A minibinder against a DUF1330 domain-containing protein

The target is a DUF1330 domain-containing protein from Gammaproteobacteria, possibly one domain of a longer chain.

Target sequence: MRKTLLIIFTFIYAAAVLADDHKVVPGKEVGEFHYIKATNPLNIVAAADKFMASDCGKNWKAQTGANVVLMQLQGSGMSHFFYVGFSDYEKMELGQKLANCVENFEFIQTIGANSHSDLYYNRIGELSLQRGDWTKDSIFFKYDLYVEAPKAAEYAQAWSKMTNAIGGPGSAGLVTHFTGNGYASHFAFVGASSLSELTSETKDAFASEAFAEFSQAVSGYRKVQNVMTVTPLKAW

Starting binder sequence: SDDEQLMSALKFMFNFQFSRFAANPDLLDADVYAEFLSRLDFTDEQRQEFRQFLEEAREQYPGIDDDFFDELIDALDDL

The two are predicted to dock like this:
């Protein structure tokens, strides 16, 4: 009886979390963010196609379950980033081991040949909080944020409260970085199916009482470093 | 030039890998990197330039075994 009740409770909790995609919940992915300033982005796409079609790339994806997405940026000093998402850090570490192959070396070399390679940087981070499914959206505002370290939990709570109160049909998320903390400790994003929807929802959000309360609560310890658009170009 | 861009891209790839695995050098399998190098059509000038890059990398990444660099240089010299 006790074991049966635990199983039923687990199913009810999981179903409730999945059914409530308009509420902020803990995120379920971690990732690598590889920022580049491309000189020939079509050659970079072709190189990613070639790696992902190779035996090494197929094995890497099958074993890790990784999601690879090339994102285009506007409003940044960088032109693109590769997001490489995993369910957990053990899968990310496995991915590093499995990518020790000639096909990945050729891919990285092609990135170097088709970008300003001295400007390359990366970050490791996790989707700490999410609302909805970002993979359904076509365009995002991305807010690079510096949050004072002792205030990180307070910020996450304030961001969650604001994001729940505003709502909206699009996705939202708060990503925490482990690396790159001198410029931005986090980024937040909001997504939509079109630029017009994204801008309309953002204007409505910024005019809301919930945003005004949030802004006042966090202004003493959080700085918005930059705002840019992100457009997913291709997923593998 | 195309030759300079390709050499710069090659150095980018190796620095990317060295930086990633400097703390876990057991993951740097010299045989796989030597196979990669064997697929490249080095000119004599490019081979000498990359050889010098590997000697400089030996100093920059002291956590990576000298044997790894020796194996790559031997493979490069055999091309």
């Amino acid at each position: 009886m006790r074991k049966t009740l635990l199983i039923i409770f687990t199913f009810i909790y999981a179903a409730a979390v999945l059914a409530d995609d308009h509420k902020v919940v803990p995120g379920k992915e971690v990732g690598e963010f590889h920022y580049i300033k491309a000189t020939n982005p079509l050659n970079i796409v072709a190189a990613a196609d070639k790696f992902m079609a190779s035996d090494c790339g197929k094995n890497w994806k099958a074993q890790t379950g990784a999601n690879v997405v090339l994102m285009q940026l506007q409003g940044s000093g960088m032109s693109h980033f590769f997001y490489v998402g995993f369910s957990d850090y053990e899968k990310m570490e496995l991915g590093q081991k499995l990518a020790n192959c000639v096909e990945n070396f050729e891919f990285i070399q092609t990135i170097g040949a088709n970008s300003h390679s001295d400007l390359y940087y990366n970050r490791i981070g996790e989707l700490s909080l999410q609302r909805g499914d970002w993979t359904k959206d076509s365009i995002f505002f991305k807010y690079d944020l510096y949050v004072e370290a002792p205030k990180a939990a307070e910020y996450a709570q304030a961001w969650s409260k604001m994001t729940n109160a505003i709502g909206g049909p699009g996705s939202a998320g708060l990503v925490t970085h482990f690396t790159g903390n001198g410029y931005a400790s986090h980024f937040a994003f909001v997504g939509a199916s079109s630029l017009s929807e994204l801008t309309s929802e953002t204007k409505d959000a910024f005019a809301s009482e919930a945003f005004a309360e949030f802004s006042q609560a966090v202004s003493g310890y959080r700085k918005v470093q930059n705002v840019m658009t992100v457009t997913p170009l291709k997923a593998w | 030039s195309d030759d300079e861009q390709l050499m710069s891209a090659l150095k980018f790839m190796f620095n990317f890998q060295f930086s990633r695995f400097a703390a876990n050098p057991d993951l740097l399998d010299a045989d796989v990197y030597a196979e990669f190098l064997s697929r490249l059509d080095f000119t004599d000038e490019q081979r000498q330039e990359f050889r010098q890059f590997l000697e400089e990398a030996r100093e920059q990444y002291p956590g990576i075994d000298d044997d790894f660099f020796d194996e790559l240089i031997d493979a490069l010299d055999d091309l």

Every structure and every effect on binding described here comes from computer prediction, so treat them as reasonable guesses and not as laboratory measurements.

1. The first mutant carries four swaps on the binder's helix 1: Leu6Ile + Ala9Val + Met13Val + Arg20Leu. In the starting design, Leu6 only grazes target Gln109, while Ala9 sits against target Gln109, Gly112 and Ala113. Met13 covers target Phe105, Ile108 and Gln109, and Arg20 forms a salt bridge with target Glu32. Against the target, the quadruple mutant is predicted to perform far worse than the starting design, which stays the current lead. Val9 keeps its neighbours, but Val13 no longer reaches Phe105, and Leu20 merely brushes target Gln96. Binder Gln5, though unedited, loses its packing on Ala113. A likely contributor is the lost charge pairing, since leucine cannot answer Glu32, but the four swaps cannot be separated.

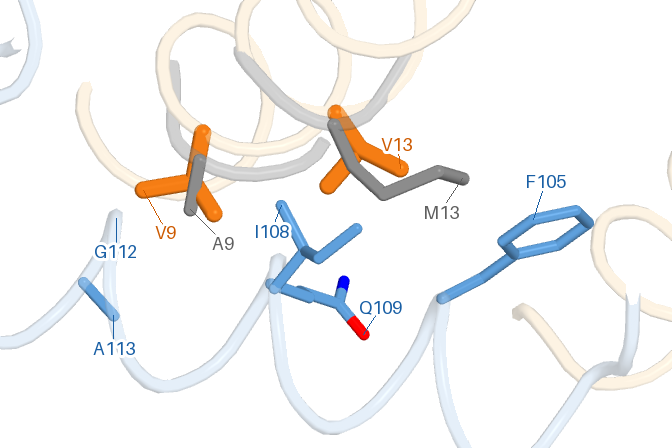
Close-up of Ala9Val and Met13Val, with the old side chains in gray, the new ones in orange and target residues Phe105, Ile108, Gln109, Gly112 and Ala113 in blue. The close-ups each come from a single predicted structure, whose polar contacts are dashed; a bond that most other predictions lack is treated as absent in the text.

2. The next mutant is Phe12Gln + Tyr33Ile. Binder Phe12, on helix 1, nestles among target Ile108, Gly112, Ser117 and Tyr120; binder Tyr33, on helix 2, lies against target Phe105. The binder with both swaps should, by prediction, bind the target far less avidly than the current lead, so neither is kept. Gln12 holds only a faint contact with Ser117, whereas Ile33 still touches Phe105. Around them, binder Gln5 loses its hydrogen bond and packing at Ala113, and Ala9 loses Gln109. The probable reason is that a polar glutamine is a poor replacement for a large aromatic ring on this mostly nonpolar patch, though Ile33 may share the blame.

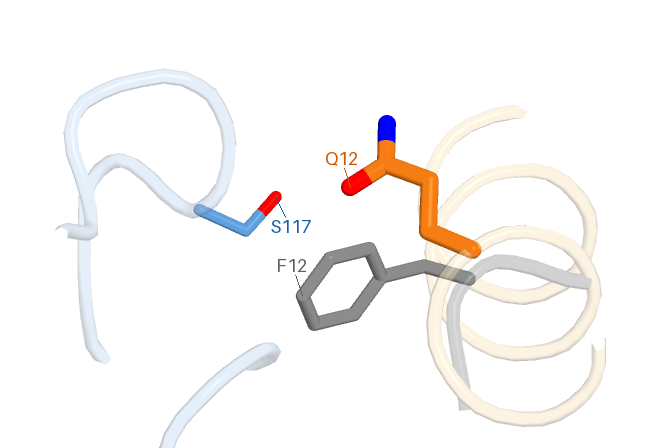
Close-up of Phe12Gln near target Ser117, with the old binder laid onto the new pose.

3. Here a single swap, Tyr33Phe, revisits helix 2. The old tyrosine packs against target Phe105. This mutant is classified, by prediction, as affinity-enhancing: it comes out better than the starting design and becomes the current lead. Phe33 makes the same listed contact with Phe105, so the contact pattern doesn't account for the gain. A reasonable inference is that a ring without the polar hydroxyl is more at ease beside another aromatic side chain.

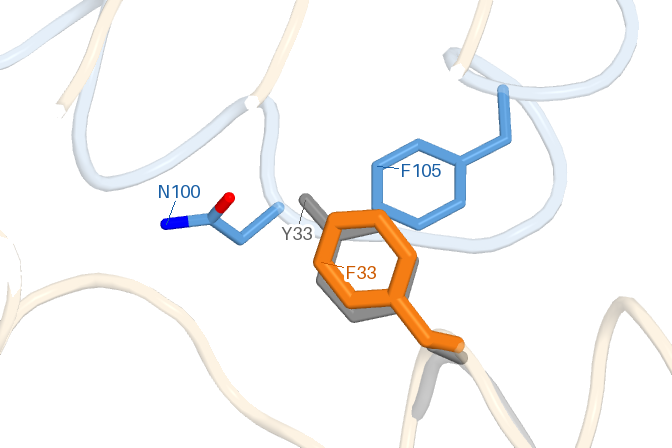
Close-up of Tyr33Phe with target residues Asn100 and Phe105.

4. Phe12Gly + Phe36Trp touches both helices. Binder Phe12 still fills the space by target Ile108, Gly112, Ser117 and Tyr120, and binder Phe36, on helix 2, covers target Val102, Phe105, Glu106 and Gln109. Computed for this pair: much weaker binding to the target than the current lead, which is retained. The model cannot place this mutant reliably, so there are no trustworthy new contacts to compare. Glycine has no side chain with which to replace the phenylalanine ring, which probably hurts; what Trp36 contributes can't be told from this pair.

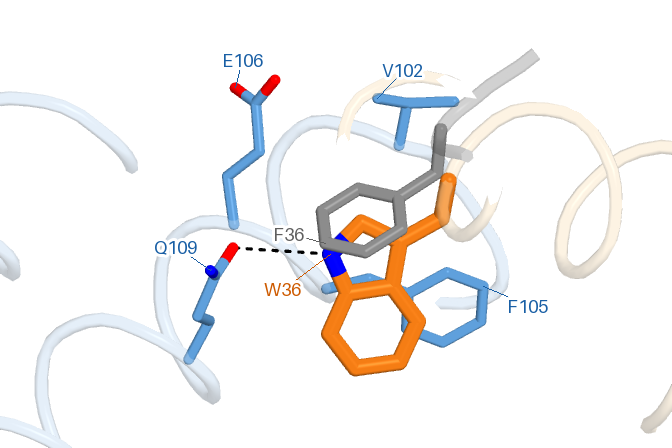
Close-up of Phe36Trp with target residues Val102, Phe105, Glu106 and Gln109.

5. Four swaps on helix 1 come together in Leu6Ile + Ala9Lys + Met13Gln + Gln17Asn. In the current lead, Leu6 skims target Gln109, Ala9 rests on target Gly112 and Ala113, Met13 covers target Phe105, Ile108 and Gln109, and Gln17 leans on target Phe105. The predicted binding outlook is strongly negative, far below the current lead, and all four are dropped. Again the predicted pose is too uncertain to read contacts from. The likeliest problem is polarity: a charged lysine and a polar glutamine replace nonpolar side chains facing a largely nonpolar surface. How much each swap costs remains open.

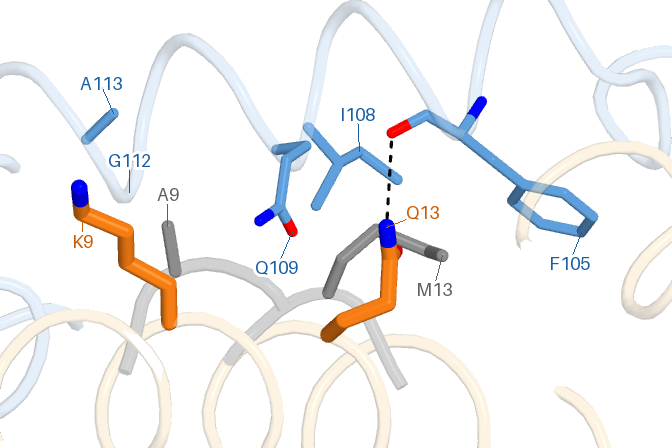
Close-up of Ala9Lys and Met13Gln with target residues Phe105, Ile108, Gln109, Gly112 and Ala113.

6. Arg20Tyr is tried alone. In the current lead, binder Arg20 on helix 1 lies against target Gln96. The call, as predicted, is far worse, and Arg20 stays. Yet Tyr20 keeps its contact with Gln96 and adds a hydrogen bond to target Glu32. On contacts alone this looks like a fair exchange, so they don't explain the drop. Loss of the positive charge near acidic Glu32 is one possible reason.

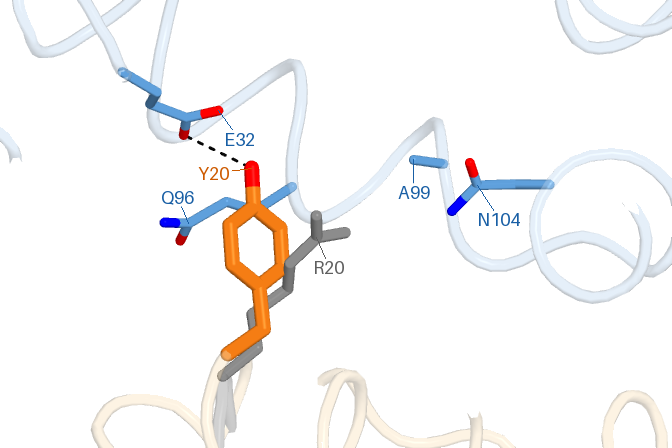
Close-up of Arg20Tyr with target residues Glu32, Gln96, Ala99 and Asn104.

7. This mutant combines Leu6Phe + Gln17Met + Arg20Tyr + Phe21Asn, all on helix 1. Before the swaps, Leu6 barely meets target Gln109, Gln17 packs on target Phe105, Arg20 on target Gln96, and Phe21 on target Gln96 and Asn100. Against the target, the combination is predicted to perform better than the current lead, and it takes over that role with all four swaps. Met17 now reaches Asn100, Phe105 and Ile108. Tyr20 hydrogen-bonds to Glu32, packs on Glu32 and Gln96, and makes a backbone hydrogen bond to Gln96. Asn21 hydrogen-bonds to Asn100, while Phe6 still only skims Gln109 and Leu27 loses its backbone hydrogen bond to Asn100. Nonpolar Met17 plausibly suits Phe105 and Ile108, but the gain belongs to the group. Tyr20 did badly alone, so its surroundings seem to matter.

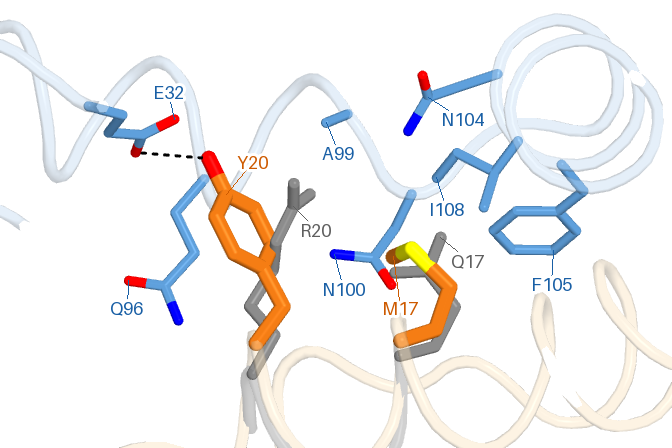
Close-up of Arg20Tyr and Gln17Met with target residues Glu32, Gln96, Ala99, Asn100, Asn104, Phe105 and Ile108.

8. Met17Tyr is a lone swap in the middle of helix 1, where Met17 packs on target Asn100, Phe105 and Ile108. The binder with Tyr17 should, by prediction, bind the target far less avidly than the current lead, so Met17 remains. Tyr17 keeps all three contacts and adds hydrogen bonds to the backbone of target Ala99 and to target Asn104. Nearby, Tyr20 gains a hydrogen bond to Gln96 but gives up its packing on Glu32, Asn21 loses its hydrogen bond to Asn100, and Leu27 regains a backbone one there. The new contacts don't predict such a large loss; perhaps the bulkier, more polar ring disturbs its neighbours.

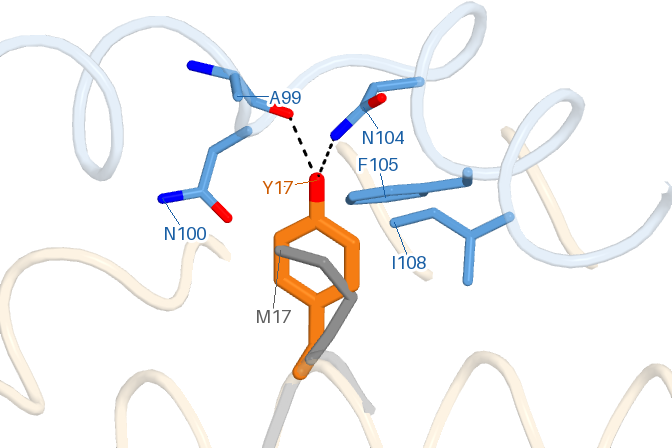
Close-up of Met17Tyr with target residues Ala99, Asn100, Asn104, Phe105 and Ile108.

9. Met17Leu + Phe33Leu places leucine on both helices. Met17 has the contacts just described, with target Asn100, Phe105 and Ile108, and Phe33 lies against target Phe105. The mutant's predicted classification is strongly affinity-reducing relative to the current lead, which is unchanged. Leu17 now touches only Phe105, and Leu33 still packs there too. Binder Asn21 loses its hydrogen bond to Asn100, Val32 its contact with target Cys101, and Glu35 its contact with target Val102; Leu27 gains a backbone hydrogen bond to Asn100. Losing the aromatic ring at position 33 is a plausible cause, but Leu17 may be equally responsible.

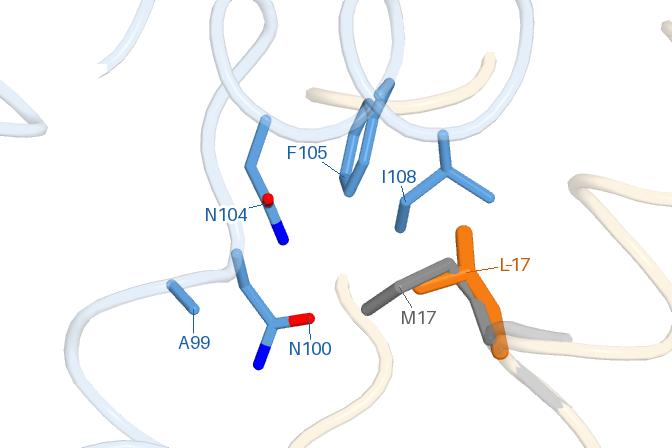
Close-up of Met17Leu with target residues Ala99, Asn100, Asn104, Phe105 and Ile108.

10. The swaps here are Ala9Val + Phe16Arg + Asn21Gln + Leu27Val. Ala9 packs on target Gln109, Gly112 and Ala113; Phe16 on target His34, Ile108 and Tyr120. Asn21 hydrogen-bonds to target Asn100, and Leu27, in the loop between the helices, covers target Gln96 and Lys97. Computed for this set: far weaker binding to the target than the current lead, so none is adopted. With no dependable pose, the new contacts stay unknown. A charged arginine in place of an aromatic ring beside Ile108 and Tyr120 is the most suspect change, though the others can't be cleared.

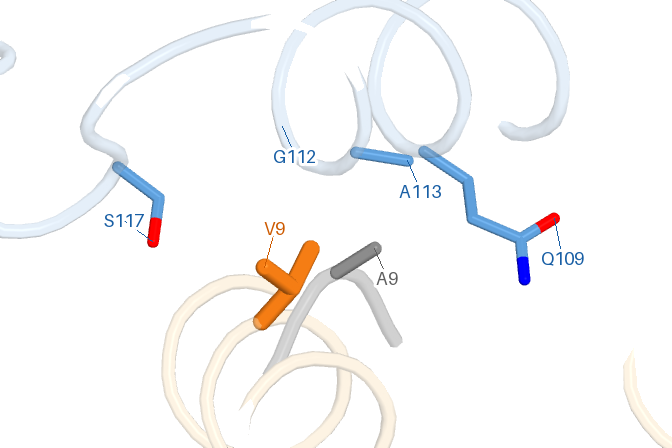
Close-up of Ala9Val with target residues Gln109, Gly112, Ala113 and Ser117.

11. Leu27Phe + Phe36Tyr pairs a loop swap with one on helix 2. Leu27 packs on target Gln96 and Lys97, and Phe36 on target Val102, Phe105 and Glu106. The predicted binding outlook is positive: this mutant is better than the current lead and replaces it. Phe27 keeps its old contacts and adds target Glu93. Tyr36 keeps its three, and also packs on and hydrogen-bonds to target Gln109. Binder Leu10 now meets Gln109 as well, while Arg39 loses its salt bridge with Glu106. Tyr36 probably suits a site with both nonpolar and polar neighbours, since it offers a ring and a hydroxyl. Still, the two swaps share the credit.

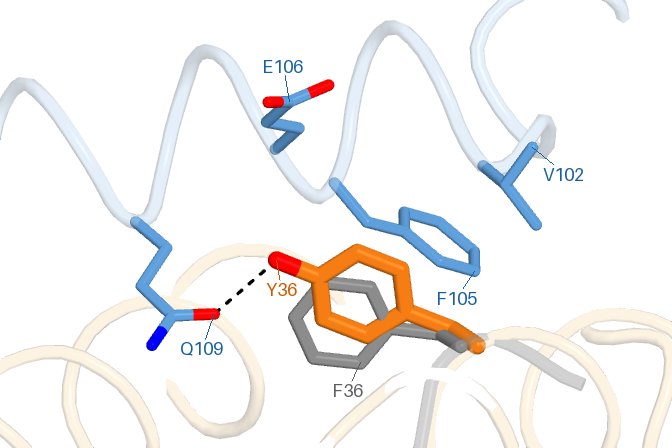
Close-up of Phe36Tyr with target residues Val102, Phe105, Glu106 and Gln109.

12. Phe33Lys returns to the helix 2 position that packs on target Phe105. The predicted call is far worse than the current lead, and Phe33 stays. Lys33 still touches Phe105 and gains a hydrogen bond to target Asn100. Elsewhere, binder Phe12 picks up target Ile111 and Phe27 a backbone hydrogen bond to Asn100, but Met17 loses its packing on Asn100, Asn21 its hydrogen bond there, and Glu35 its contact with Val102. The likely reason is that a charged side chain is a poor substitute for an aromatic one beside Phe105.

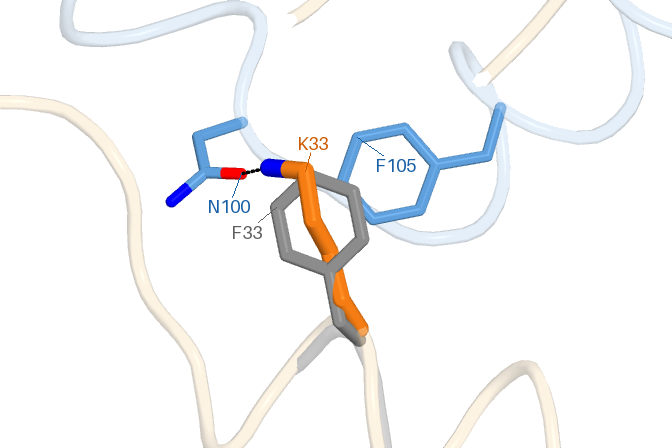
Close-up of Phe33Lys with target residues Asn100 and Phe105.

13. Ala9Leu + Phe16Tyr + Asn21Met + Phe27Val spans helix 1 and the loop. Ala9 sits on target Gln109, Gly112 and Ala113, and Phe16 on target His34, Ile108 and Tyr120. Asn21 hydrogen-bonds to target Asn100, and Phe27 covers target Glu93, Gln96 and Lys97. Against the target, this mutant is predicted to perform far worse than the current lead, which carries on unaltered. Leu9 loses Gln109, and Tyr16 keeps its contacts while adding a hydrogen bond to His34. Met21 now packs on Gln96, and Val27 loses Glu93 but makes a backbone hydrogen bond to Asn100. Binder Gln5 also loses both its contacts with Ala113. Bulkier Leu9 may crowd the surface around small Gly112 and Ala113, but four swaps together leave this unproven.

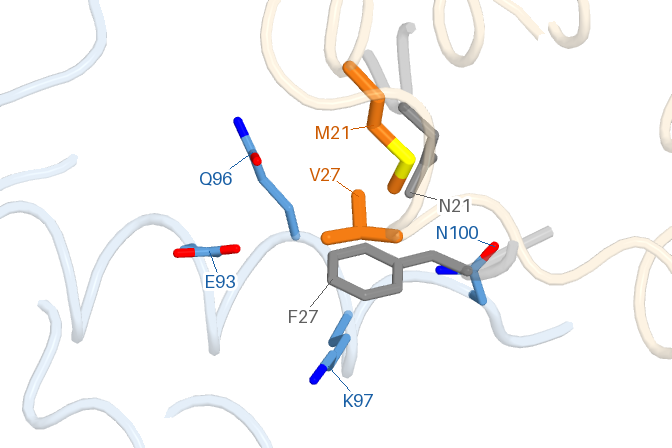
Close-up of Phe27Val and Asn21Met with target residues Glu93, Gln96, Lys97 and Asn100.

14. Phe16Leu + Phe33Trp changes one aromatic position on each helix. Phe16 packs on target His34, Ile108 and Tyr120, and Phe33 on target Phe105. The binder with both swaps should, by prediction, bind the target less avidly than the current lead, so both are set aside. Leu16 keeps Ile108 and Tyr120 but loses His34; Trp33 still packs on Phe105. Binder Met17 gains Ile108, while Tyr36 loses its packing on Gln109. Leucine's smaller, non-aromatic side chain may explain the missing His34 contact, though the larger Trp33 could also contribute to the loss.

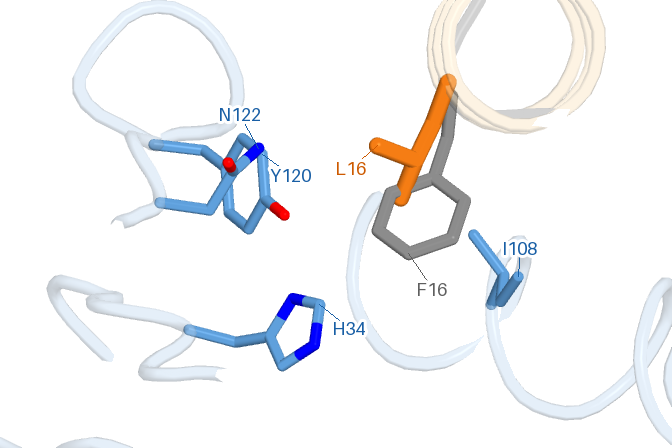
Close-up of Phe16Leu with target residues His34, Ile108, Tyr120 and Asn122.

15. Phe27Asn + Glu35Gln pairs the loop with helix 2. Phe27 covers target Glu93, Gln96 and Lys97, and Glu35 packs on target Val102. This mutant is classified, by prediction, as affinity-neutral, about level with the current lead, which is kept. Asn27 touches only Lys97, while Gln35 still packs on Val102. The thinner contact at position 27 would suggest a loss, so the contacts don't explain the tie. Either both positions are tolerant or two small effects cancel.

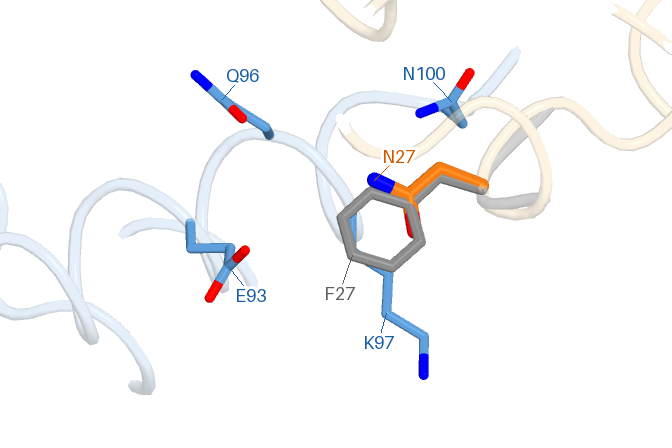
Close-up of Phe27Asn with target residues Glu93, Gln96, Lys97 and Asn100.

The overall best is therefore the lead carrying Tyr33Phe, then Leu6Phe + Gln17Met + Arg20Tyr + Phe21Asn, then Leu27Phe + Phe36Tyr. It is predicted to bind far better than the starting design.

Final binder sequence: SDDEQFMSALKFMFNFMFSYNAANPDFLDADVFAEYLSRLDFTDEQRQEFRQFLEEAREQYPGIDDDFFDELIDALDDL

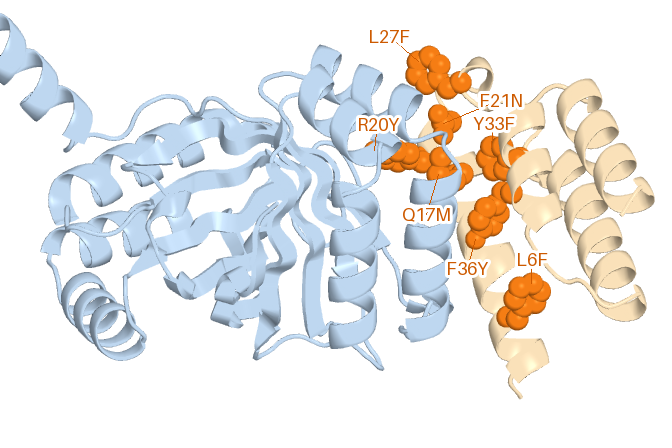
The whole final complex, with the target in pale blue, the binder in pale orange and the side chains that differ from the start shown as orange spheres.

What this target wants from a binder, as far as the predictions go, is a mostly nonpolar, aromatic face with a few polar contacts at its edge. The clearest evidence is at binder position 33, beside target Phe105. Phenylalanine beats tyrosine there and lysine is strongly disfavored, each shown by a single swap; isoleucine, leucine and tryptophan appear only in losing combinations.

On helix 1, the predictions favor keeping Phe12 and Phe16 against Ile108 and Tyr120, and Met13 across Phe105, Ile108 and Gln109. Every replacement tried at these positions came in a losing group, so the cost of each is uncertain. Ala9 faces Gly112 and Ala113, where a small side chain seems the safer choice: valine, leucine and lysine all featured in losing groups. At position 17, methionine is favored over tyrosine, which lost on its own; leucine lost only in company.

Polar groups seem most useful around the rim. Tyr20 meets Glu32 and Gln96, Asn21 meets Asn100, and Tyr36 combines ring packing with a hydrogen bond to Gln109. All three arrived in winning combinations, and Tyr20 failed when introduced alone, so it's best treated as dependent on its neighbours. Position 27 looks more forgiving, since phenylalanine and asparagine came out level, albeit with Glu35Gln alongside.

The main things to avoid are charge beside Phe105 and, more tentatively, polar or missing side chains where Phe12 sits. An added hydrogen bond is no guarantee either: Met17Tyr, Phe33Lys and the lone Arg20Tyr each gained one and were still predicted to bind far worse.